Side-chain replacements in a minibinder against a bacterial tyrosine recombinase domain

A protein surface that mixes nonpolar side chains, charged groups and exposed loop backbone poses a problem of balance: a binder must cover the nonpolar parts without leaving buried polar groups unpaired. The surface here belongs to a bacterial Tyr recombinase domain-containing protein, possibly just one domain of it, and the binder is a helical minibinder of 70 residues. Every structure described, and every gain, loss or tie in binding, is a computational estimate rather than a measurement.

Target sequence: MRTRKYLNKNEVERLLANVTRGNNYYRDQCMILMCYIHGFRVSELTNLQLSDIDLVNKTVHVSRLKNGFSVQHPLHDTEIILLKAWLQQRSAYLNADSAWLFLSRHGTRISRQRFYKAVKSYGESAGISVVVTPHMLRHSCGYALAEQGMDTRLIQDYLGHRNIRHTVLYTASNAARFKSIIF

Starting binder sequence: DEEQEKKIRLLLKKMRALQRSIEEAGITDEETIRRIQNTFIIKFLFAPQDEEGFEEADRLKAEILAEAAQ

Backbone model:
């Protein structure tokens, strides 16, 4: 079963539930959840700064790389709760005055490699039948939006795609969008 | 907005009740406690934000606690 490029909702829930080890679990939960909800690439996620988060207006600034365009996304209630928990824990990290949202235990910006390793490990602990990668979380965002029936243009704007072909891929694979067709 | 703040307060109230239930069940293993809490928060995130969804989250909580108590 290595042909799937995304996780279903149940698998994402299991992944998040299995973030249970170490002193970094709020950080890792926030990173996984935000990657799924906002469709971040790993470099976009690790480059988030405190100034990108607006807890008063409940928004996050999503800077897209690789010729995408930047957008503002709403923060969801659970993200706000987990972000507040993370920020409280983060205040005790080395170099807590850093601008980076997500810090390593050593006070540096969390590395892409550490996040790749963490996601893979949590996927194994959750018993997910495919090897879980951060790229799958981004794809899972696109497929989840399409499953909710969002039109292709809105998905393209949300993910910051300049090439609609990527967005069409998510919508084309979702048979549920045909259920409302009436002849 | 005011509706979202009510939902956050409800979640926090339910999380405090969950913690009391964990303590009453005698569950002390930190990994187990975290899995129980994670499962509930995540179900709350993905549940319909209506009375039926909240009832399902409460039922799941009871099932998880019952299994962990064995």
């Amino acid at each position: 079963m290595r042909t799937r490029k995304y996780l279903n909702k149940n698998e994402v829930e299991r992944l998040l539930a299995n973030v249970t080890r170490g002193n970094n679990y709020y950080r890792d939960q926030c990173m996984i959840l935000m990657c799924y909800i906002h469709g971040f690439r790993v470099s976009e996620l690790t480059n988030l700064q405190l100034s990108d988060i607006d807890l008063v207006n409940k928004t996050v600034h999503v800077s897209r790389l690789k010729n995408g365009f930047s957008v503002q996304h709403p923060l969801h209630d659970t993200e706000i709760i987990l972000l507040k928990a993370w920020l409280q824990q983060r205040s005790a990290y080395l170099n807590a005055d850093s601008a980076w949202l997500f810090l390593s235990r050593h006070g540096t910006r969390i590395s892409r490699q550490r996040f790749y390793k963490a996601v893979k490990s949590y996927g194994e602990s959750a018993g997910i039948s495919v090897v879980v990668t951060p790229h799958m979380l981004r794809h899972s965002c696109g497929y989840a939006l399409a499953e909710q029936g969002m039109d292709t243009r809105l998905i393209q704007d949300y993910l910051g795609h300049r090439n609609i072909r990527h967005t069409v891929l998510y919508t084309a694979s979702n048979a549920a969008r045909f259920k409302s067709i009436i002849f | 907005d005011e509706e979202q703040e009510k939902k956050i307060r409800l979640l926090l109230k339910k999380m405090r009740a969950l913690q009391r239930s964990i303590e009453e069940a005698g569950i002390t293993d930190e990994e187990t406690i975290r899995r129980i809490q994670n499962t509930f928060i995540i179900k709350f995130l993905f549940a319909p934000q209506d009375e039926e969804g909240f009832e399902e989250a409460d039922r799941l909580k009871a099932e998880i606690l019952a299994e962990a108590a064995q």

Each variant is built on and compared with the parent sequence, the best design up to that point. Replacements are always in the binder. The first parent is the starting design, which cannot be placed reliably on the target.

Phe46Val shrinks an aromatic residue in binder helix 2 that has no assignable contacts. With this replacement, the binder is predicted to bind worse. Its placement remains uncertain, so the structure offers no explanation.

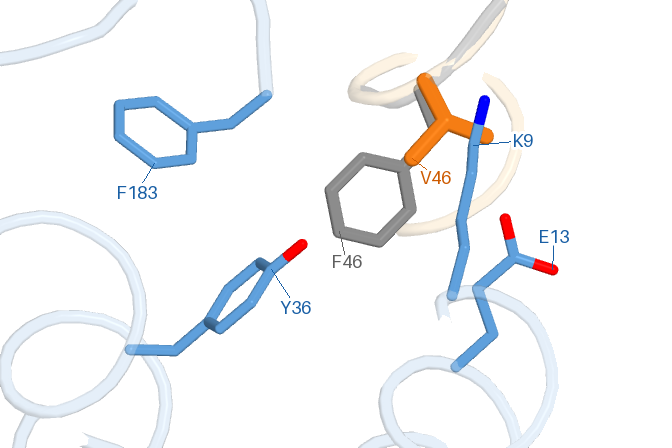
Phe46Val near target Lys9, Glu13, Tyr36 and Phe183, with the old side chain gray, the new one orange and target residues blue. The close-ups each come from a single predicted structure, whose polar contacts are dashed; the text counts only contacts that most of the models share.

Ile8Tyr puts a phenol ring in helix 1, where the isoleucine has no known partner. Predicted affinity is essentially unaltered. The binder still has no defined position, and the parent is kept.

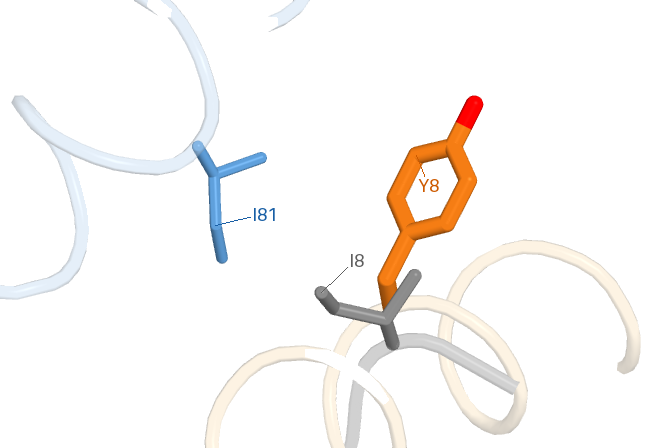
Ile8Tyr near target Ile81, with the old binder superposed on the new pose.

Glu31Arg/Lys43His/Phe46Val reverses a charge, swaps a lysine for an imidazole and removes a phenyl ring, all at helix 2 positions whose contacts are undetermined. Binding is likely to be poorer in the model. No dependable complex emerges. Phe46Val is unfavorable alone and may account for the result, leaving the other two replacements unjudged.

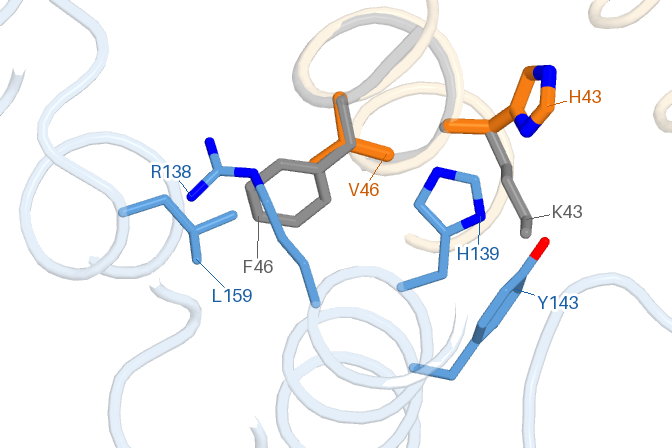
Phe46Val and Lys43His near target Arg138, His139, Tyr143 and Leu159, with the old binder superposed on the new pose.

Arg34Val/Asn38Met/Ile42Trp makes a stripe along helix 2 more hydrophobic, again at residues without established partners. All told, this variant is predicted to bind more weakly. The added nonpolar surface does not settle the binder on a site, and no single replacement can be blamed.

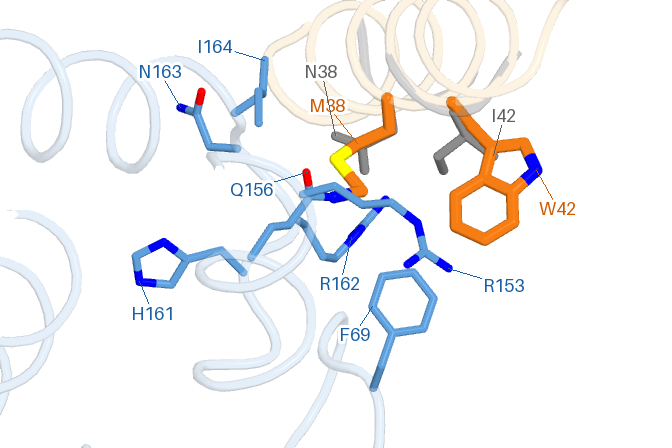
Asn38Met and Ile42Trp near target Phe69, Arg153, Gln156 and His161, with the old binder superposed on the new pose.

Leu11Ile/Ile42Tyr moves a side-chain branch in helix 1 and adds a ring in helix 2, where neither original residue has a known contact. The binder is expected to bind worse. Its position stays unresolved, and the cause is unclear.

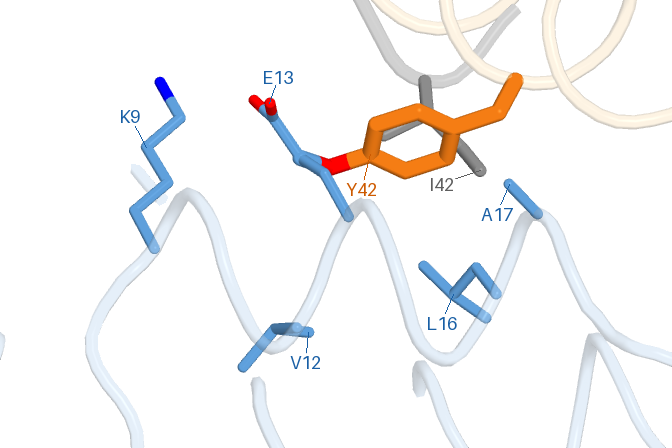
Ile42Tyr near target Lys9, Val12, Glu13, Leu16 and Ala17.

Leu45Tyr exchanges an aliphatic helix 2 residue, also without assigned partners, for a larger and more polar one. Predicted affinity is compromised. There is no trustworthy complex from which to read a reason.

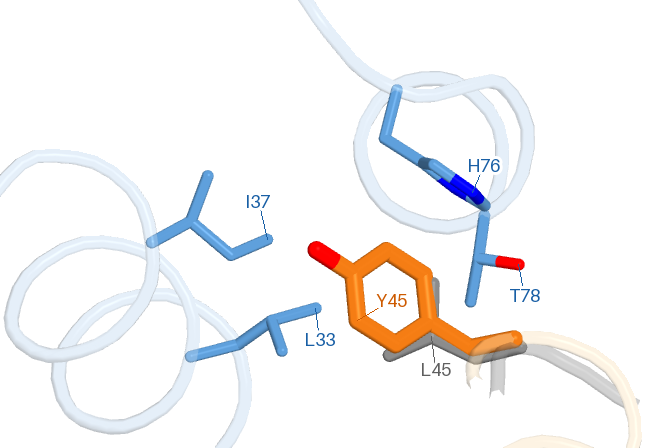
Leu45Tyr near target Leu33, Ile37, His76 and Thr78.

Gln4Met replaces an amide near the start of helix 1, with no identifiable contacts, by a flexible thioether. The calculation indicates that binding is likely to be better. The binder now takes a well-defined position, with Met4 lying against target Asp77, Ile80 and Ile81. Methionine can probably mold itself to the two isoleucines without the cost of stripping water from an amide. This variant becomes the parent sequence.

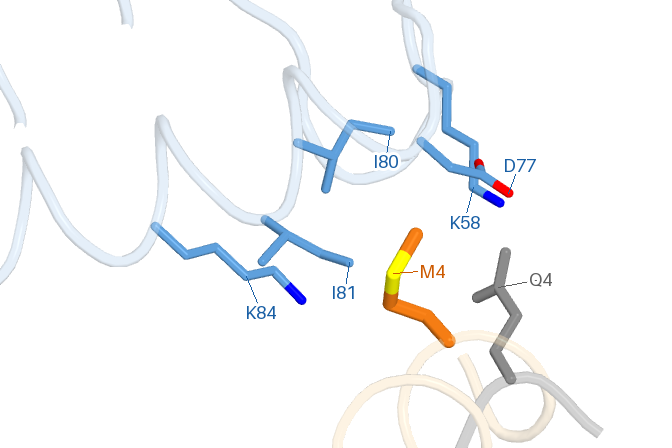
Gln4Met near target Lys58, Asp77, Ile80, Ile81 and Lys84, with the old binder superposed on the new pose.

Arg34Leu removes a helix 2 arginine that rests against target Thr20 and Tyr25 and hydrogen bonds to the latter. Overall, the variant is computed to bind more weakly. Leu34 retains only Thr20, and binder Glu31 loses touch with target Arg21. In this setting the shorter side chain fails to engage Tyr25, which plausibly loosens the hold on the neighboring loop.

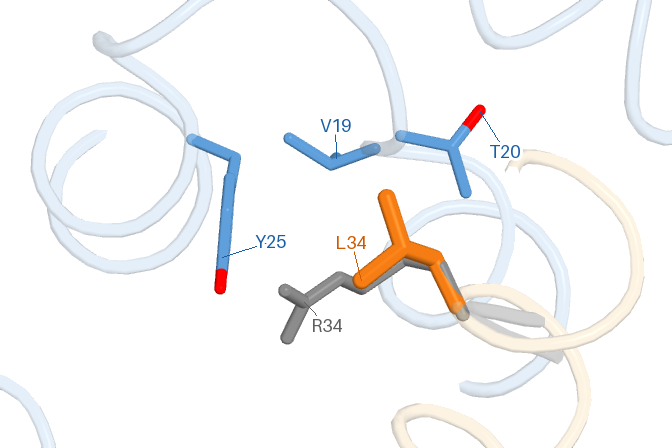
Arg34Leu near target Val19, Thr20 and Tyr25.

Asn38Phe/Phe46Tyr alters two helix 2 residues. Asn38 touches target Ala17 and hydrogen bonds to the backbone of Ala17 and Val19, while Phe46 sits among target Lys9, Glu13, Leu33 and His76. With both replacements, the binder is predicted to bind far worse. It no longer has a reliable position. A phenyl ring cannot supply the amide's hydrogen bonds, and the tyrosine hydroxyl may be poorly accommodated near Leu33, so either could be responsible.

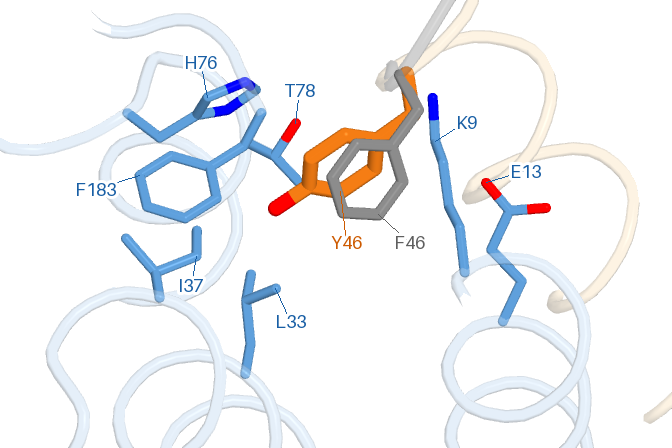
Phe46Tyr near target Lys9, Glu13, Leu33, His76 and Thr78, with the variant superposed on the earlier design's pose.

Met15Arg/Ile41Thr makes one position in each of helices 1 and 2 more polar, where neither original residue touches the target consistently. Predicted affinity is improved. The new residues also lack persistent contacts, but binder Arg34 gains a hydrogen bond to the backbone of target Gly22, while binder Lys43 loses one to target Asn10. The benefit may come from a small shift in how the binder sits, and it cannot be divided between the replacements. Both enter the parent sequence.

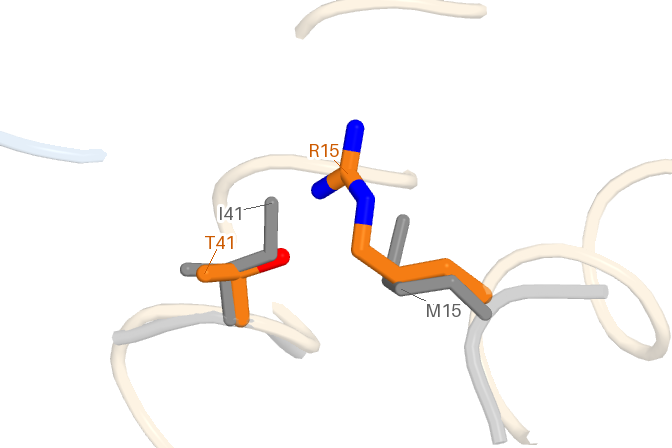
Met15Arg and Ile41Thr, with no target residue near enough to be drawn.

Ile8Phe enlarges a helix 1 residue that leans on target Ile81. Modelled binding is poorer. Phe8 meets the same isoleucine and gains no new partner. The ring may fit less well in this arrangement, although the contacts do not show why.

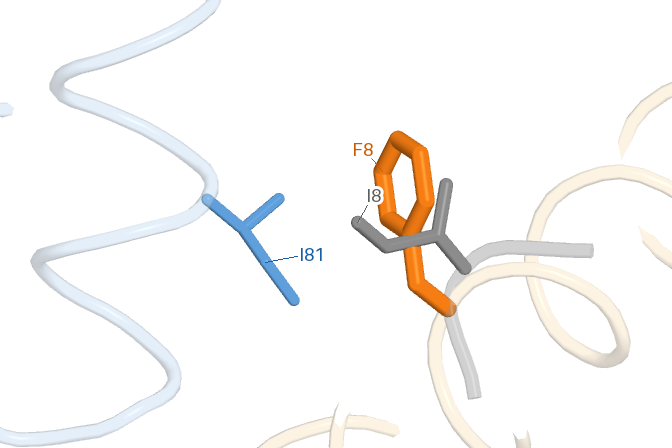
Ile8Phe beside target Ile81.

Arg34Tyr/Phe46Ile changes both ends of the helix 2 contact face. Arg34 lies against target Thr20 and Tyr25 and hydrogen bonds to the backbone of Thr20 and Gly22, while Phe46 contacts target Lys9, Glu13, Leu16, Leu33, His76 and Thr78. Taken together, the replacements are predicted to weaken binding greatly. The complex loses its defined geometry. Isoleucine probably cannot fill the space of the phenyl ring, in keeping with the earlier valine result, but the tyrosine may also contribute.

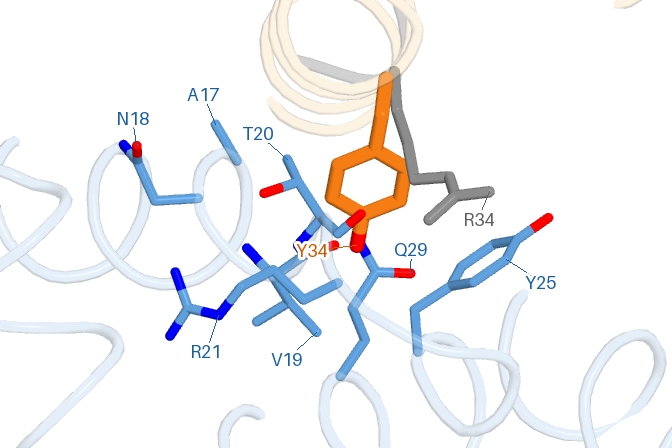
Arg34Tyr near target Val19, Thr20, Arg21 and Tyr25, with the variant superposed on the earlier design's pose.

Ile8Phe/Gln19Lys/Arg34Leu involves the isoleucine that touches target Ile81, a helix 1 glutamine with no lasting contact, and the arginine that engages target Thr20, Gly22 and Tyr25. With these replacements, the binder is predicted to bind better. Phe8 now rests on target Lys84 and Ala85, Leu34 reaches both Thr20 and Tyr25, and Lys19 stays clear of the target. Elsewhere, binder Glu5 forms a salt bridge with target Lys84, binder Lys7 lies against target Ile81, and binder Arg15 hydrogen bonds to target Tyr26. Binder Asn38 gives up its bond to the Ala17 backbone, and Phe46 its contact with Leu33.

Ile8Phe and Arg34Leu are each unfavorable alone, the latter on an earlier parent. The combination appears to reseat the binder so that both side chains find better partners, though no one replacement can be credited. All three are carried forward.

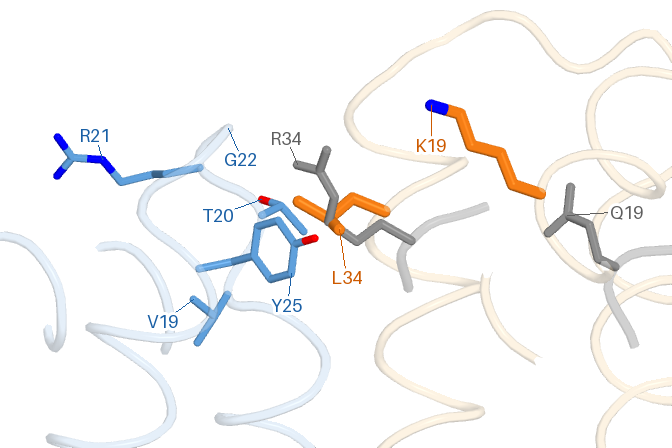
Arg34Leu and Gln19Lys, with target Val19, Thr20, Arg21, Gly22 and Tyr25 drawn.

Asp58Glu lengthens an acidic side chain in helix 3 that makes no regular contact with the target. Computed affinity is improved. Glu58 also stays out of the interface, yet binder Lys43 gains a salt bridge with target Glu13, and Phe46 trades target Lys9 for Leu16 and Leu33. Glutamate favors helices more than aspartate does and may steady the fold, but the contacts give no direct explanation. The replacement is retained.

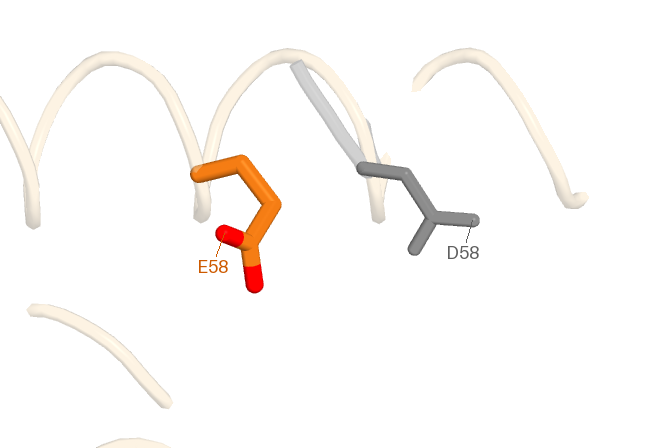
Asp58Glu, with the old binder superposed on the new pose and no target residue near enough to be drawn.

Leu34Val shortens the helix 2 residue that spans target Thr20 and Tyr25. According to the model, binding is likely to be much poorer. Val34 touches only Thr20. Binder Arg15, Arg35 and Ile42 lose their contacts with target Tyr26, Thr20 and Ala17, respectively, although Asn38 regains its bond to the Ala17 backbone. Valine is probably too short to reach Tyr25, and its branching close to the backbone suits a helix less well. As with the lone Arg34Leu replacement, losing Tyr25 accompanies a predicted decline.

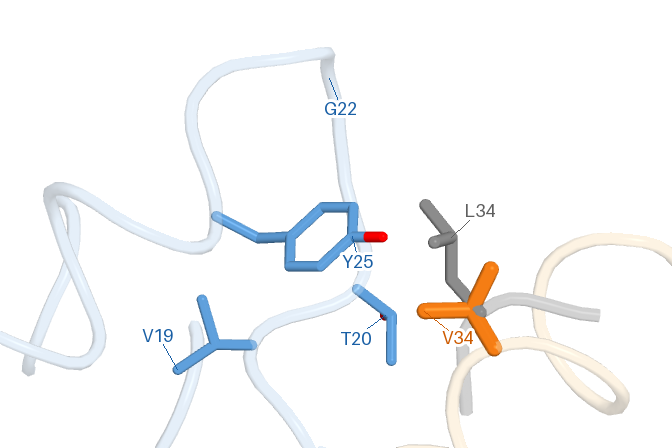
Leu34Val near target Val19, Thr20, Gly22 and Tyr25.

Ile42Val/Ala47Ser trims a helix 2 residue that lies on target Glu13, Leu16 and Ala17, and adds a hydroxyl to a loop alanine with no consistent contact. In sum, the variant is predicted to bind more strongly. Val42 keeps the same partners, and Ser47 makes no stable contact. The smaller side chain may let the helices fit more closely, but an effect of serine on the loop is also possible. Both replacements are kept.

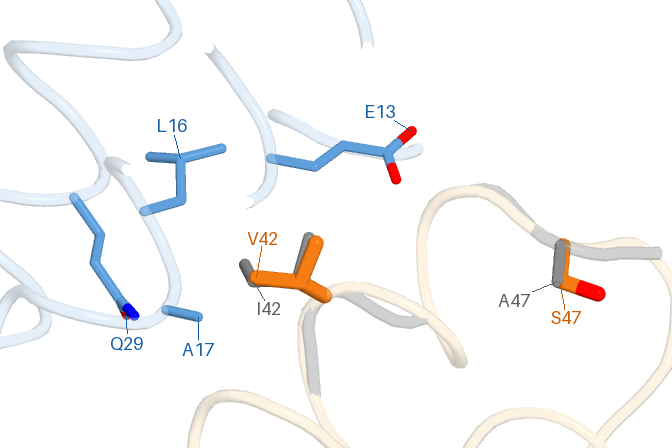
Ile42Val and Ala47Ser, with target Glu13, Leu16, Ala17 and Gln29 drawn.

This variant is the best overall. It carries Gln4Met/Ile8Phe/Met15Arg/Gln19Lys/Arg34Leu/Ile41Thr/Ile42Val/Ala47Ser/Asp58Glu, has a confidently modelled interface and is predicted to bind far better than the starting design.

Final binder sequence: DEEMEKKFRLLLKKRRALKRSIEEAGITDEETILRIQNTFTVKFLFSPQDEEGFEEAERLKAEILAEAAQ

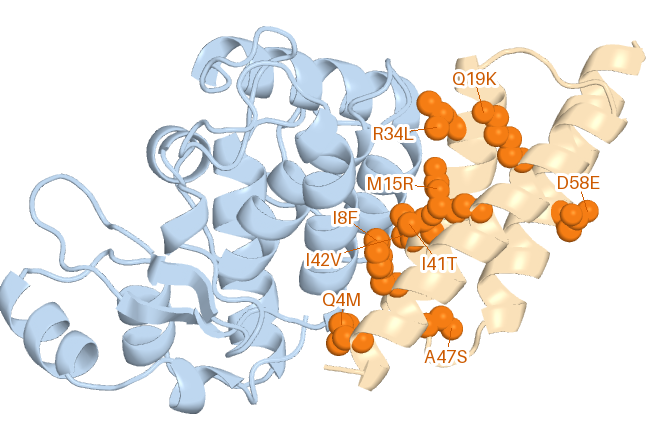
The final complex, with the target pale blue, the binder pale orange and side chains that differ from the start shown as orange spheres.

The predictions favor a binder that lays two helices across this target, with nonpolar contacts flanked by polar ones. On helix 1, they favor a flexible hydrophobic residue such as Met4 against target Ile80 and Ile81. Phe8 suits target Lys84 and Ala85, but only in combination with other replacements. On helix 2, position 34 should reach target Tyr25 as well as Thr20, as arginine or a suitably seated leucine does. The best design also has an amide at 38 for the target Val19 backbone, a compact aliphatic residue at 42 over Leu16 and Ala17, leucine at 45 against Thr78, Ile81 and Leu82, and phenylalanine at 46 against Leu16, Leu33 and their neighbors. Around these, binder Asp1, Glu5, Glu31 and Lys43 pair with target Lys58, Lys84, Arg21 and Glu13, respectively, and binder Arg15 hydrogen bonds to target Tyr26.

The predictions disfavor valine at 34 or 46 and tyrosine at 45, each tested alone. Evidence against aromatic residues at 34, 38 and 42, and against isoleucine or tyrosine at 46, comes only from combined replacements. On that qualified basis, they favor keeping Phe46 and the Asn38 amide and avoiding added rings along the helix 2 contact face.